User: What chemical problem does this site on the Paraburkholderia NIPSNAP protein pose?

Reply: It spans helices and strands where aromatic and aliphatic side chains lie among charged ones, so a binder has to cover greasy surface while accommodating the charges nearby. Every structure and outcome here is a model's prediction, not an experimental measurement.

User: The target is: MFYELRTYICTPGRLHAVAERFEHPVLGIFHELGIQTIGFWTTEADSKSELIYLLKWNSEAERAEKMGAFLKDPRWLEAKLSSERDGPIVESFSAKTLTPTTFSALR

The starting minibinder is: GEEEEFEELLSLFSEEEEDLMYQLLWDFEFLYAQGIKSREEMLAYAREHYPKLSEEKKKAIADFFRKHPREFAI

The predicted pose of the binder on its target:
């Protein structure tokens, strides 16, 4: 079991588009697949807009299997094409695997 | 473009292998997101975790992902 913290640096001016794509259809697909979402946050500072989200996985195999199914979902494929018709909306992305401490409320 | 290249990649896999292809693509995305971006490191991972895929198929998946990593941003 591990947490995955993901950080998206959004194309300038496109944070709203990234957040909207997560709200519809991505979250619905995640819930159907049983992907555990802990939370989604945004932050904006001079010249950078970020969307940050936290997932919980029971194993790497679970992640690969469920995200593999997600990649094939026609609702995702349509949303990807539609939101990016004028170019990419995510400039870069990174992730960290997190293990909770014994004193963390989320364990 | 990318869509045509993905269709060519997909054609290399039997129906039984398709899930492994998708799973390995997302494992490469995970390595990449964590900063593990070299072809050598990705292939070493694939050899350890996907022994049922041929070496040629592992390379095809890695090379497709490495050419199109942004296509995996959600």
């Amino acid at each position: 079991m591990f947490y995955e913290l993901r950080t998206y640096i959004c194309t300038p001016g496109r944070l709203h588009a990234v957040a909207e794509r997560f709200e519809h259809p991505v979250l619905g697909i995640f819930h159907e697949l049983g992907i555990q979402t802990i939370g989604f946050w945004t932050t904006e500072a001079d010249s950078k807009s970020e969307l940050i989200y936290l997932l919980k996985w029971n194993s790497e195999a679970e992640r690969a299997e469920k995200m593999g199914a997600f990649l094939k979902d026609p609702r995702w494929l349509e949303a990807k094409l539609s939101s990016e018709r004028d170019g990419p909306i995510v400039e870069s992305f990174s992730a960290k695997t997190l293990t909770p401490t014994t004193f963390s409320a989320l364990r | 473009g990318e869509e045509e290249e993905f269709e060519e990649l997909l054609s290399l896999f039997s129906e039984e292998e398709e899930d492994l292809m998708y799973q390995l693509l997302w494992d490469f995305e995970f390595l990449y997101a964590q900063g593990i971006k070299s072809r050598e490191e990705m292939l070493a991972y694939a050899r350890e975790h996907y022994p049922k895929l041929s070496e040629e198929k592992k390379k095809a998946i890695a090379d497709f992902f490495r050419k199109h990593p942004r296509e995996f941003a959600i």

How do they meet?

Reply: The binder's second helix lies across the target's helical and strand surfaces. Its tail places I74 among target Y8, F22, V26, F30, F70 and W76. The starting design is the first incumbent, the design a mutant must beat to be carried forward.

User: Binder Q23 rests against target A64 and E65. Binder A33 touches target F93, S94 and A95, with a backbone-to-backbone hydrogen bond to A95. What do Q23->M and A33->G do?

Reply: The mutant ranks far lower, and its placement is too uncertain to read contacts from. Glycine may loosen the helix and remove a close-fitting methyl group, but either replacement could be responsible.

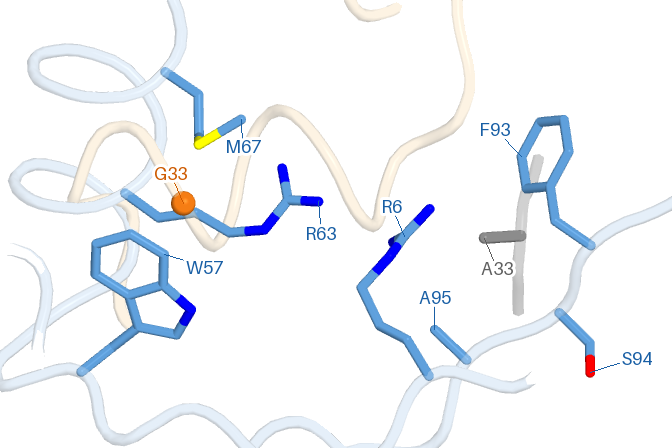
A33->G is overlaid on the incumbent's pose near target F93, S94 and A95, with the old side chain gray, the new one orange and target residues blue. Only one of the repeated predictions is pictured each time, with dashes for its possible hydrogen bonds; the text follows the consensus of the predictions, so the two can differ.

User: In the tail, A73 contacts target V90 and F93. What about A73->V?

Reply: Predicted affinity is higher, and this mutant becomes the incumbent. Valine keeps both contacts, reaches target Y8 and forms a backbone hydrogen bond to target K80. Its branched side chain probably fills this hydrophobic spot better. Elsewhere, target R63 trades its salt bridge with binder E29 for one with D27.

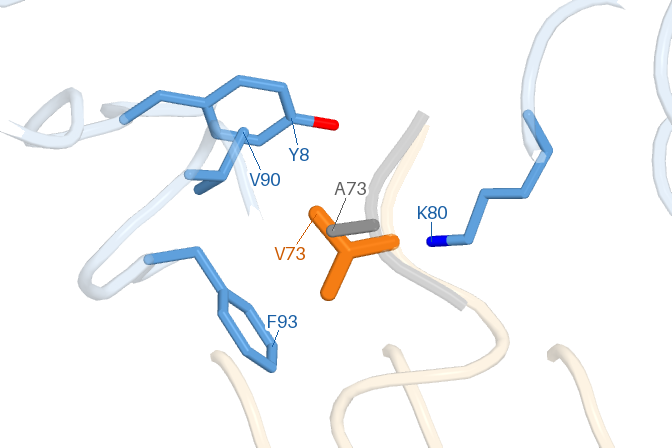
A73->V is shown with target Y8, K80, V90 and F93.

User: So D27 now pairs with target R63, while binder Y32 leans on target F93. How do D27->N and Y32->K fare?

Reply: The modelled interface deteriorates sharply, leaving no reliable pose. Removing a charge pair and an aromatic contact together is a plausible cause, though their shares cannot be separated.

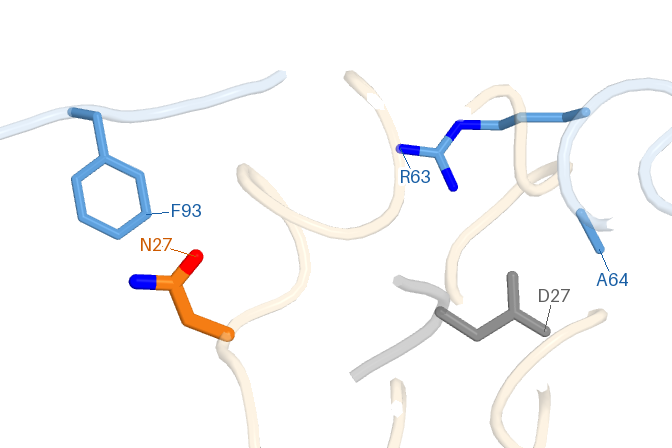
D27->N is overlaid on the incumbent's pose near target R63, A64 and F93.

User: Next to A33 and its strand contacts, binder Q34 touches target A95 and hydrogen-bonds to target T97. What follows from A33->M with Q34->N?

Reply: Predicted affinity is much lower. N34 still bonds to T97 but leaves A95. M33 touches only A95 and loses the backbone hydrogen bond, suggesting that methionine is too bulky for the helix to sit close to the strand.

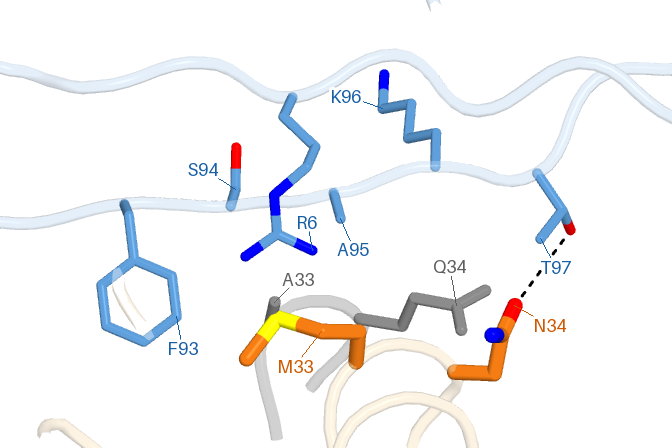
A33->M and Q34->N appear beside target F93, S94, A95 and T97.

User: Binder E29 has a salt bridge to target R6, and the backbone of binder E71 bonds to target K80. What about E29->K and E71->D?

Reply: The ranking is essentially unchanged, so the incumbent stays. K29 brings a positive charge near R6 but also lies against target F93, which may compensate. D71 only grazes K80. Neither original interaction looks essential.

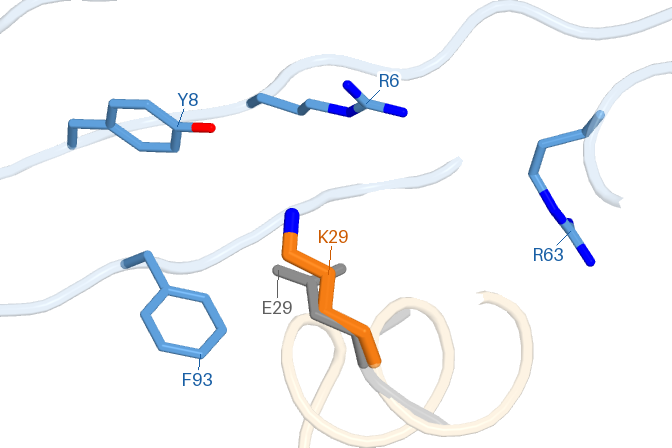
E29->K is shown with target R6, Y8, R63 and F93.

User: E15 has no lasting target contact, and Y45, on the binder's third helix, just brushes target E60. What happens with E15->K and Y45->K?

Reply: The modelled interface improves, and both replacements are carried forward. K45 forms a salt bridge with E60, while K15 still has no regular partner. The bridge is the visible explanation, but both replacements also make the binder less negative, and neither is tested alone.

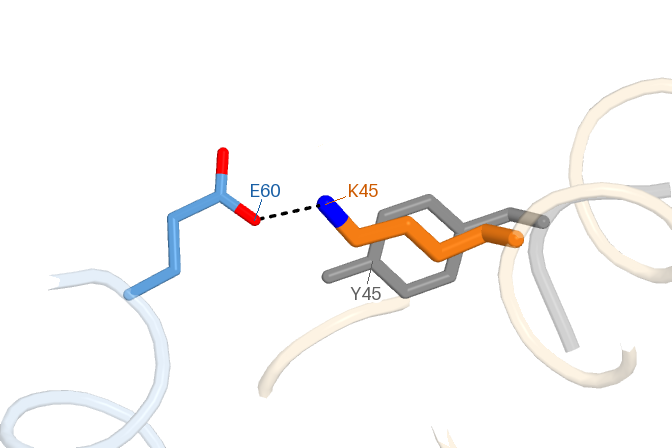
Y45->K is shown with target E60.

User: Neither S11 in the first helix nor E48 in the third keeps contact with the target. What do S11->G and E48->K do?

Reply: They leave predicted affinity about where it is and are not kept. The new residues also stay clear of the target, so adding positive charge is evidently not enough in every position.

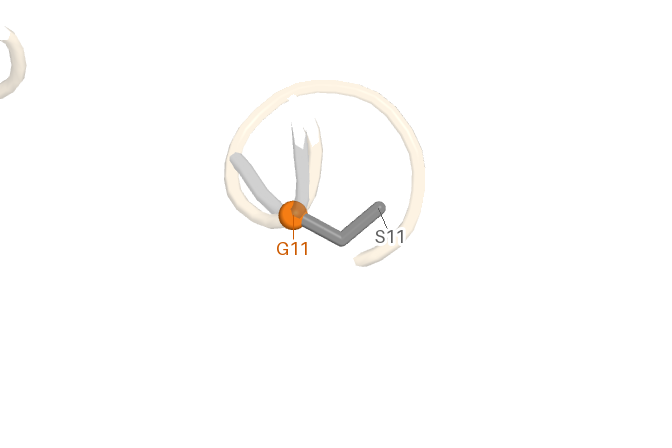
S11->G is shown, with no target residue close enough to draw.

User: F65, in the binder's fourth helix, also lacks a steady contact. And F65->M?

Reply: It ranks level with the incumbent, which stays. M65 remains off the interface. Binder R70 gains contacts with target K80, P88 and F93, to no apparent benefit.

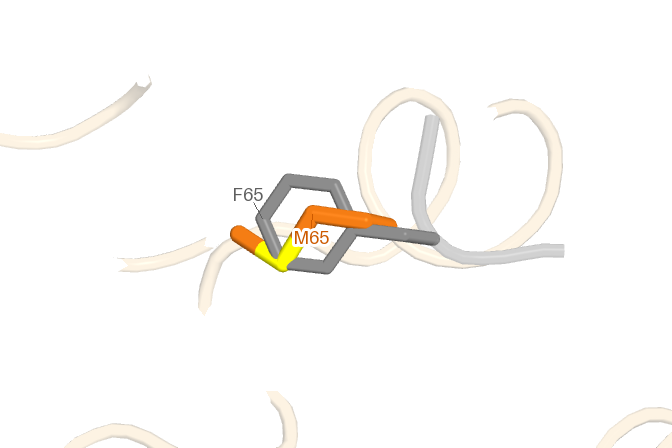
F65->M is shown, with no target residue within drawing range.

User: R70 itself hydrogen-bonds to the backbone of target E91. What does R70->H change?

Reply: There is no appreciable shift in rank, and arginine stays. H70 gives up that bond, touches target F93 and bonds through its backbone to target K80, perhaps an even exchange.

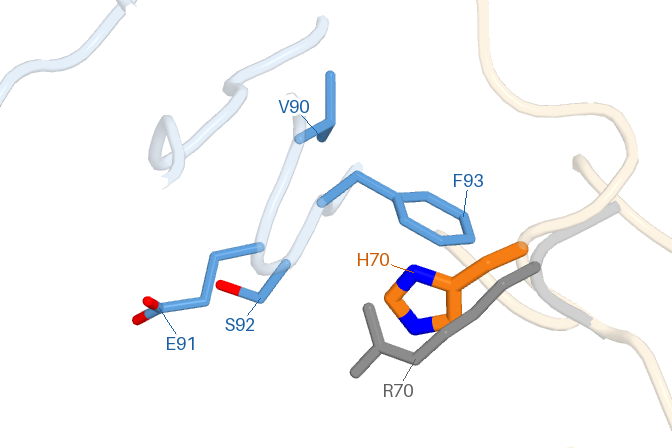
R70->H appears with target V90, E91, S92 and F93.

User: E29 still pairs with target R6, and binder F30 lies against target F2, E4, R63 and A95. What about E29->F with F30->T?

Reply: This mutant ranks higher and takes over as incumbent. F29 rests on target F93, while T30 only skims target E4 and R63. Moving the ring may give it a better partner than the partly charged patch it leaves. The lost contacts make the gain hard to explain fully, and neither replacement can take sole credit.

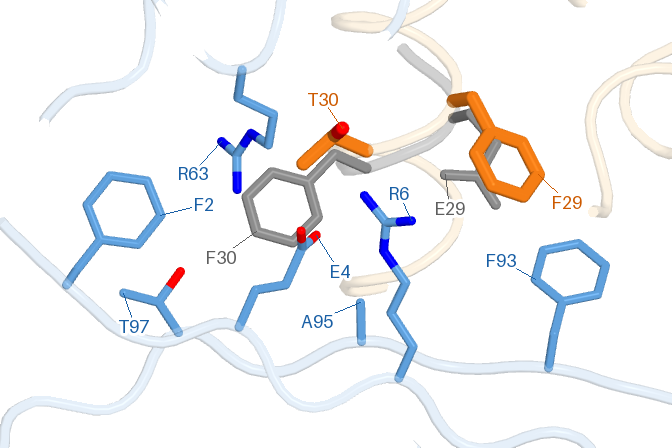
F30->T and E29->F are shown with target F2, E4, R6, R63, F93 and A95.

User: Binder Y22 covers target G68, L71 and K72, and Q23 still meets target A64 and E65. How do Y22->K and Q23->M fare?

Reply: The mutant falls far below the incumbent, with no dependable pose. Lysine would remove a flat ring from the target helix and put positive charge near K72. However, Q23->M appears in both this mutant and an earlier one that ranks far lower, so it is also suspect.

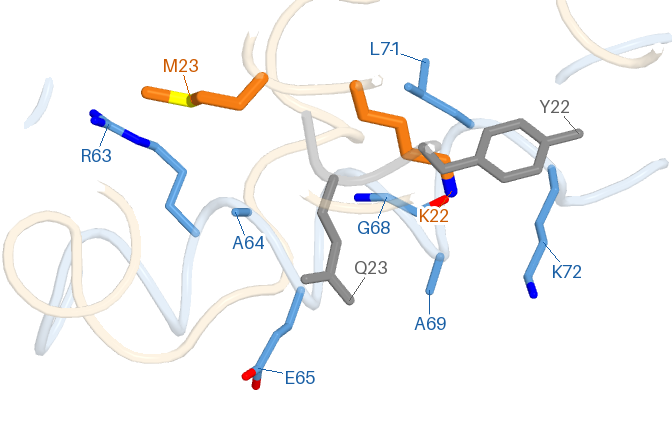
Q23->M and Y22->K are overlaid on the incumbent's pose near target A64, E65, G68, L71 and K72.

User: Binder W26 contacts target R6, M67 and L71. V73 contacts target Y8, V90 and F93 and bonds to K80. What do W26->D and V73->A do?

Reply: Predicted affinity is lower. D26 forms a salt bridge with R6 and keeps M67 but loses L71, while A73 loses F93 and the K80 bond. The new charge pair apparently cannot make up for less hydrophobic coverage at the two positions.

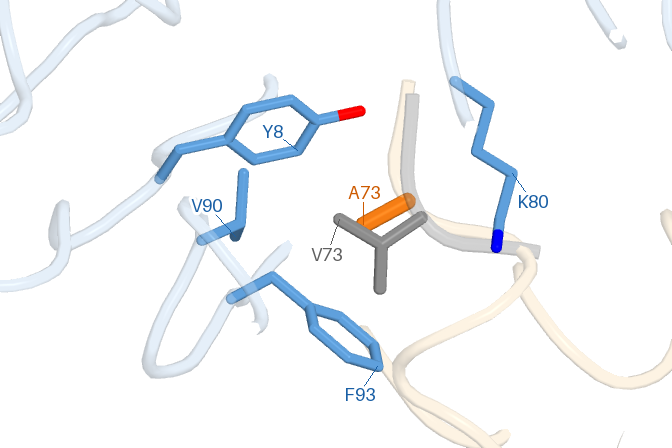
V73->A is shown with target Y8, K80, V90 and F93.

User: In the incumbent, R70 bonds to the backbones of target V90 and E91, and its own backbone bonds to target K80. What about R70->E?

Reply: The modelled interface is neither better nor worse, and the incumbent stands. E70 retains only the backbone bond to K80. Since histidine is tolerated too, this side chain seems to matter little.

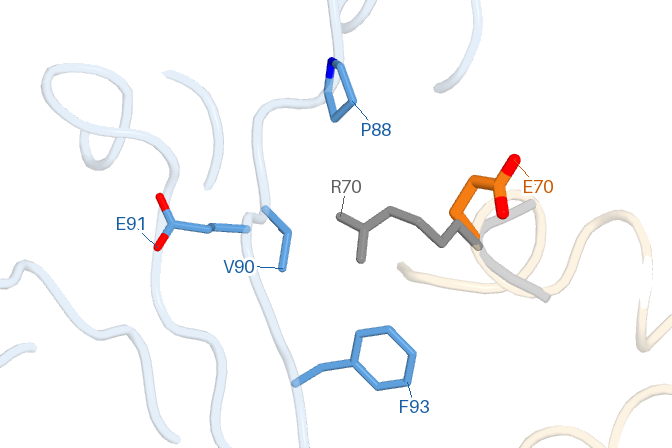
R70->E appears with target P88, V90, E91 and F93.

User: Y32 touches target F93, and A33 touches target F93 and S94 while bonding to the A95 backbone. What follows from Y32->L and A33->D?

Reply: Predicted affinity drops steeply. L32 still reaches F93. D33 gains a salt bridge to target R6, but sits near the like charge of target E4 and loses the backbone bond. Disturbing that close approach to the strand is the likelier cause, although leucine may contribute.

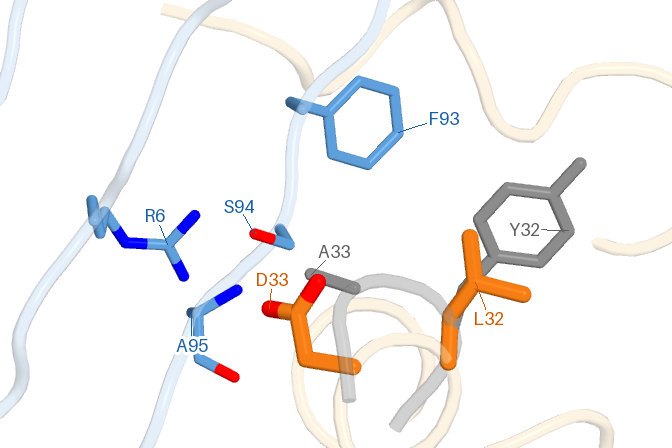
A33->D and Y32->L are shown with target R6, F93, S94 and A95.

User: Y22 still lies over target G68, L71 and K72, and W26 over target R6, M67 and L71. What about Y22->I with W26->S?

Reply: This pair ranks much lower. I22 keeps the same neighbors as tyrosine, but S26 scarcely reaches M67 and L71. Losing the broad indole surface probably hurts, and isoleucine may also cover its patch less well.

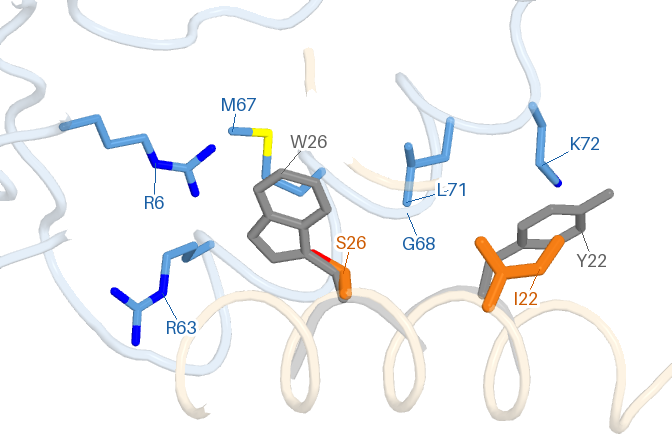
Y22->I and W26->S appear with target R6, M67, G68, L71 and K72.

User: F64, in the binder's fourth helix, has no persistent target contact. What does F64->Y do?

Reply: Predicted affinity holds steady, and the replacement is not kept. Y64 also stays off the interface, so its hydroxyl presumably has nothing on the target to bond with.

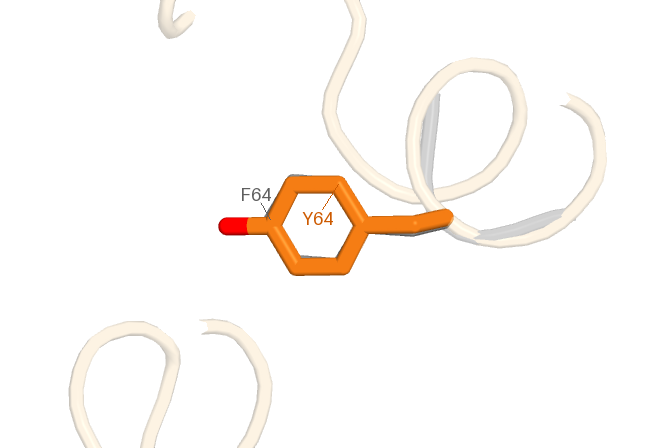
F64->Y is shown, with no target residue near enough to include.

User: Binder F29 rests on target F93, and K45 pairs with target E60. How do F29->H and K45->G fare?

Reply: The mutant ranks about the same, leaving the incumbent in place. H29 keeps F93 and adds a hydrogen bond to target R6, as does binder T30, while G45 loses the salt bridge. Either the new bonds offset that loss, or the bridge matters less than it first appears.

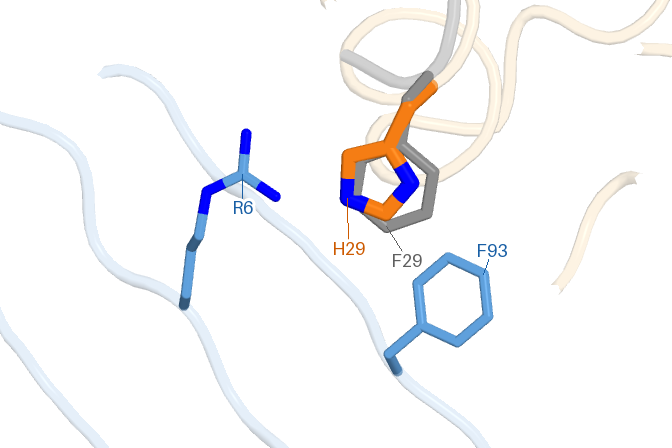
F29->H is shown with target R6 and F93.

User: With Y22 on target G68, L71 and K72, and A33 against the target strand from F93 to A95, what do Y22->Q and A33->N do?

Reply: The modelled interface deteriorates greatly. Q22 only brushes target A64 and G68, and the nearby salt bridge from binder D19 to target K72 disappears. N33 bonds to the A95 backbone, but the backbone-to-backbone bond and the F93 contact are gone. Both ends of this helix's contact surface seem to be disturbed.

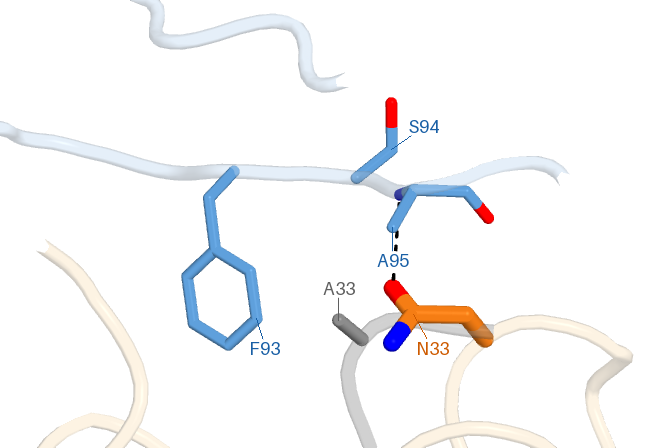
A33->N appears with target F93, S94 and A95.

User: Which design is best overall?

Reply: The one carrying A73->V, E15->K, Y45->K, E29->F and F30->T. It ranks far higher than the start, and its interface is predicted with confidence.

Its sequence is: GEEEEFEELLSLFSKEEEDLMYQLLWDFFTLYAQGIKSREEMLAKAREHYPKLSEEKKKAIADFFRKHPREFVI

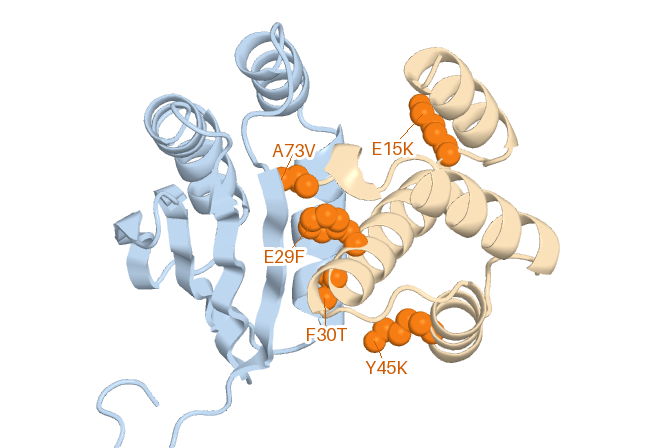
The final complex shows the target in pale blue and the binder in pale orange, with side chains that differ from the start as orange spheres.

User: What does this target want from a binder?

Reply: The predictions favor large aromatics at binder positions 22 and 26, covering target M67, G68, L71 and K72. They favor alanine at 33, whose backbone bonds to target A95, and valine over alanine at 73, against target Y8, V90 and F93. I74 occupies a hydrophobic pocket and D19 pairs with target K72, though neither is varied.

Rings at 29 and 32 suit target F93, with the smaller threonine at 30, and lysine at 45 may help by pairing with target E60. Q23 and Q34 are worth keeping, while position 70 accepts either charge.

The predictions argue against shrinking Y22 or W26, putting glycine or a larger side chain at 33, and trading hydrophobic coverage of the target helix for a salt bridge. Those warnings all come from paired replacements, so the cost of each one alone remains uncertain.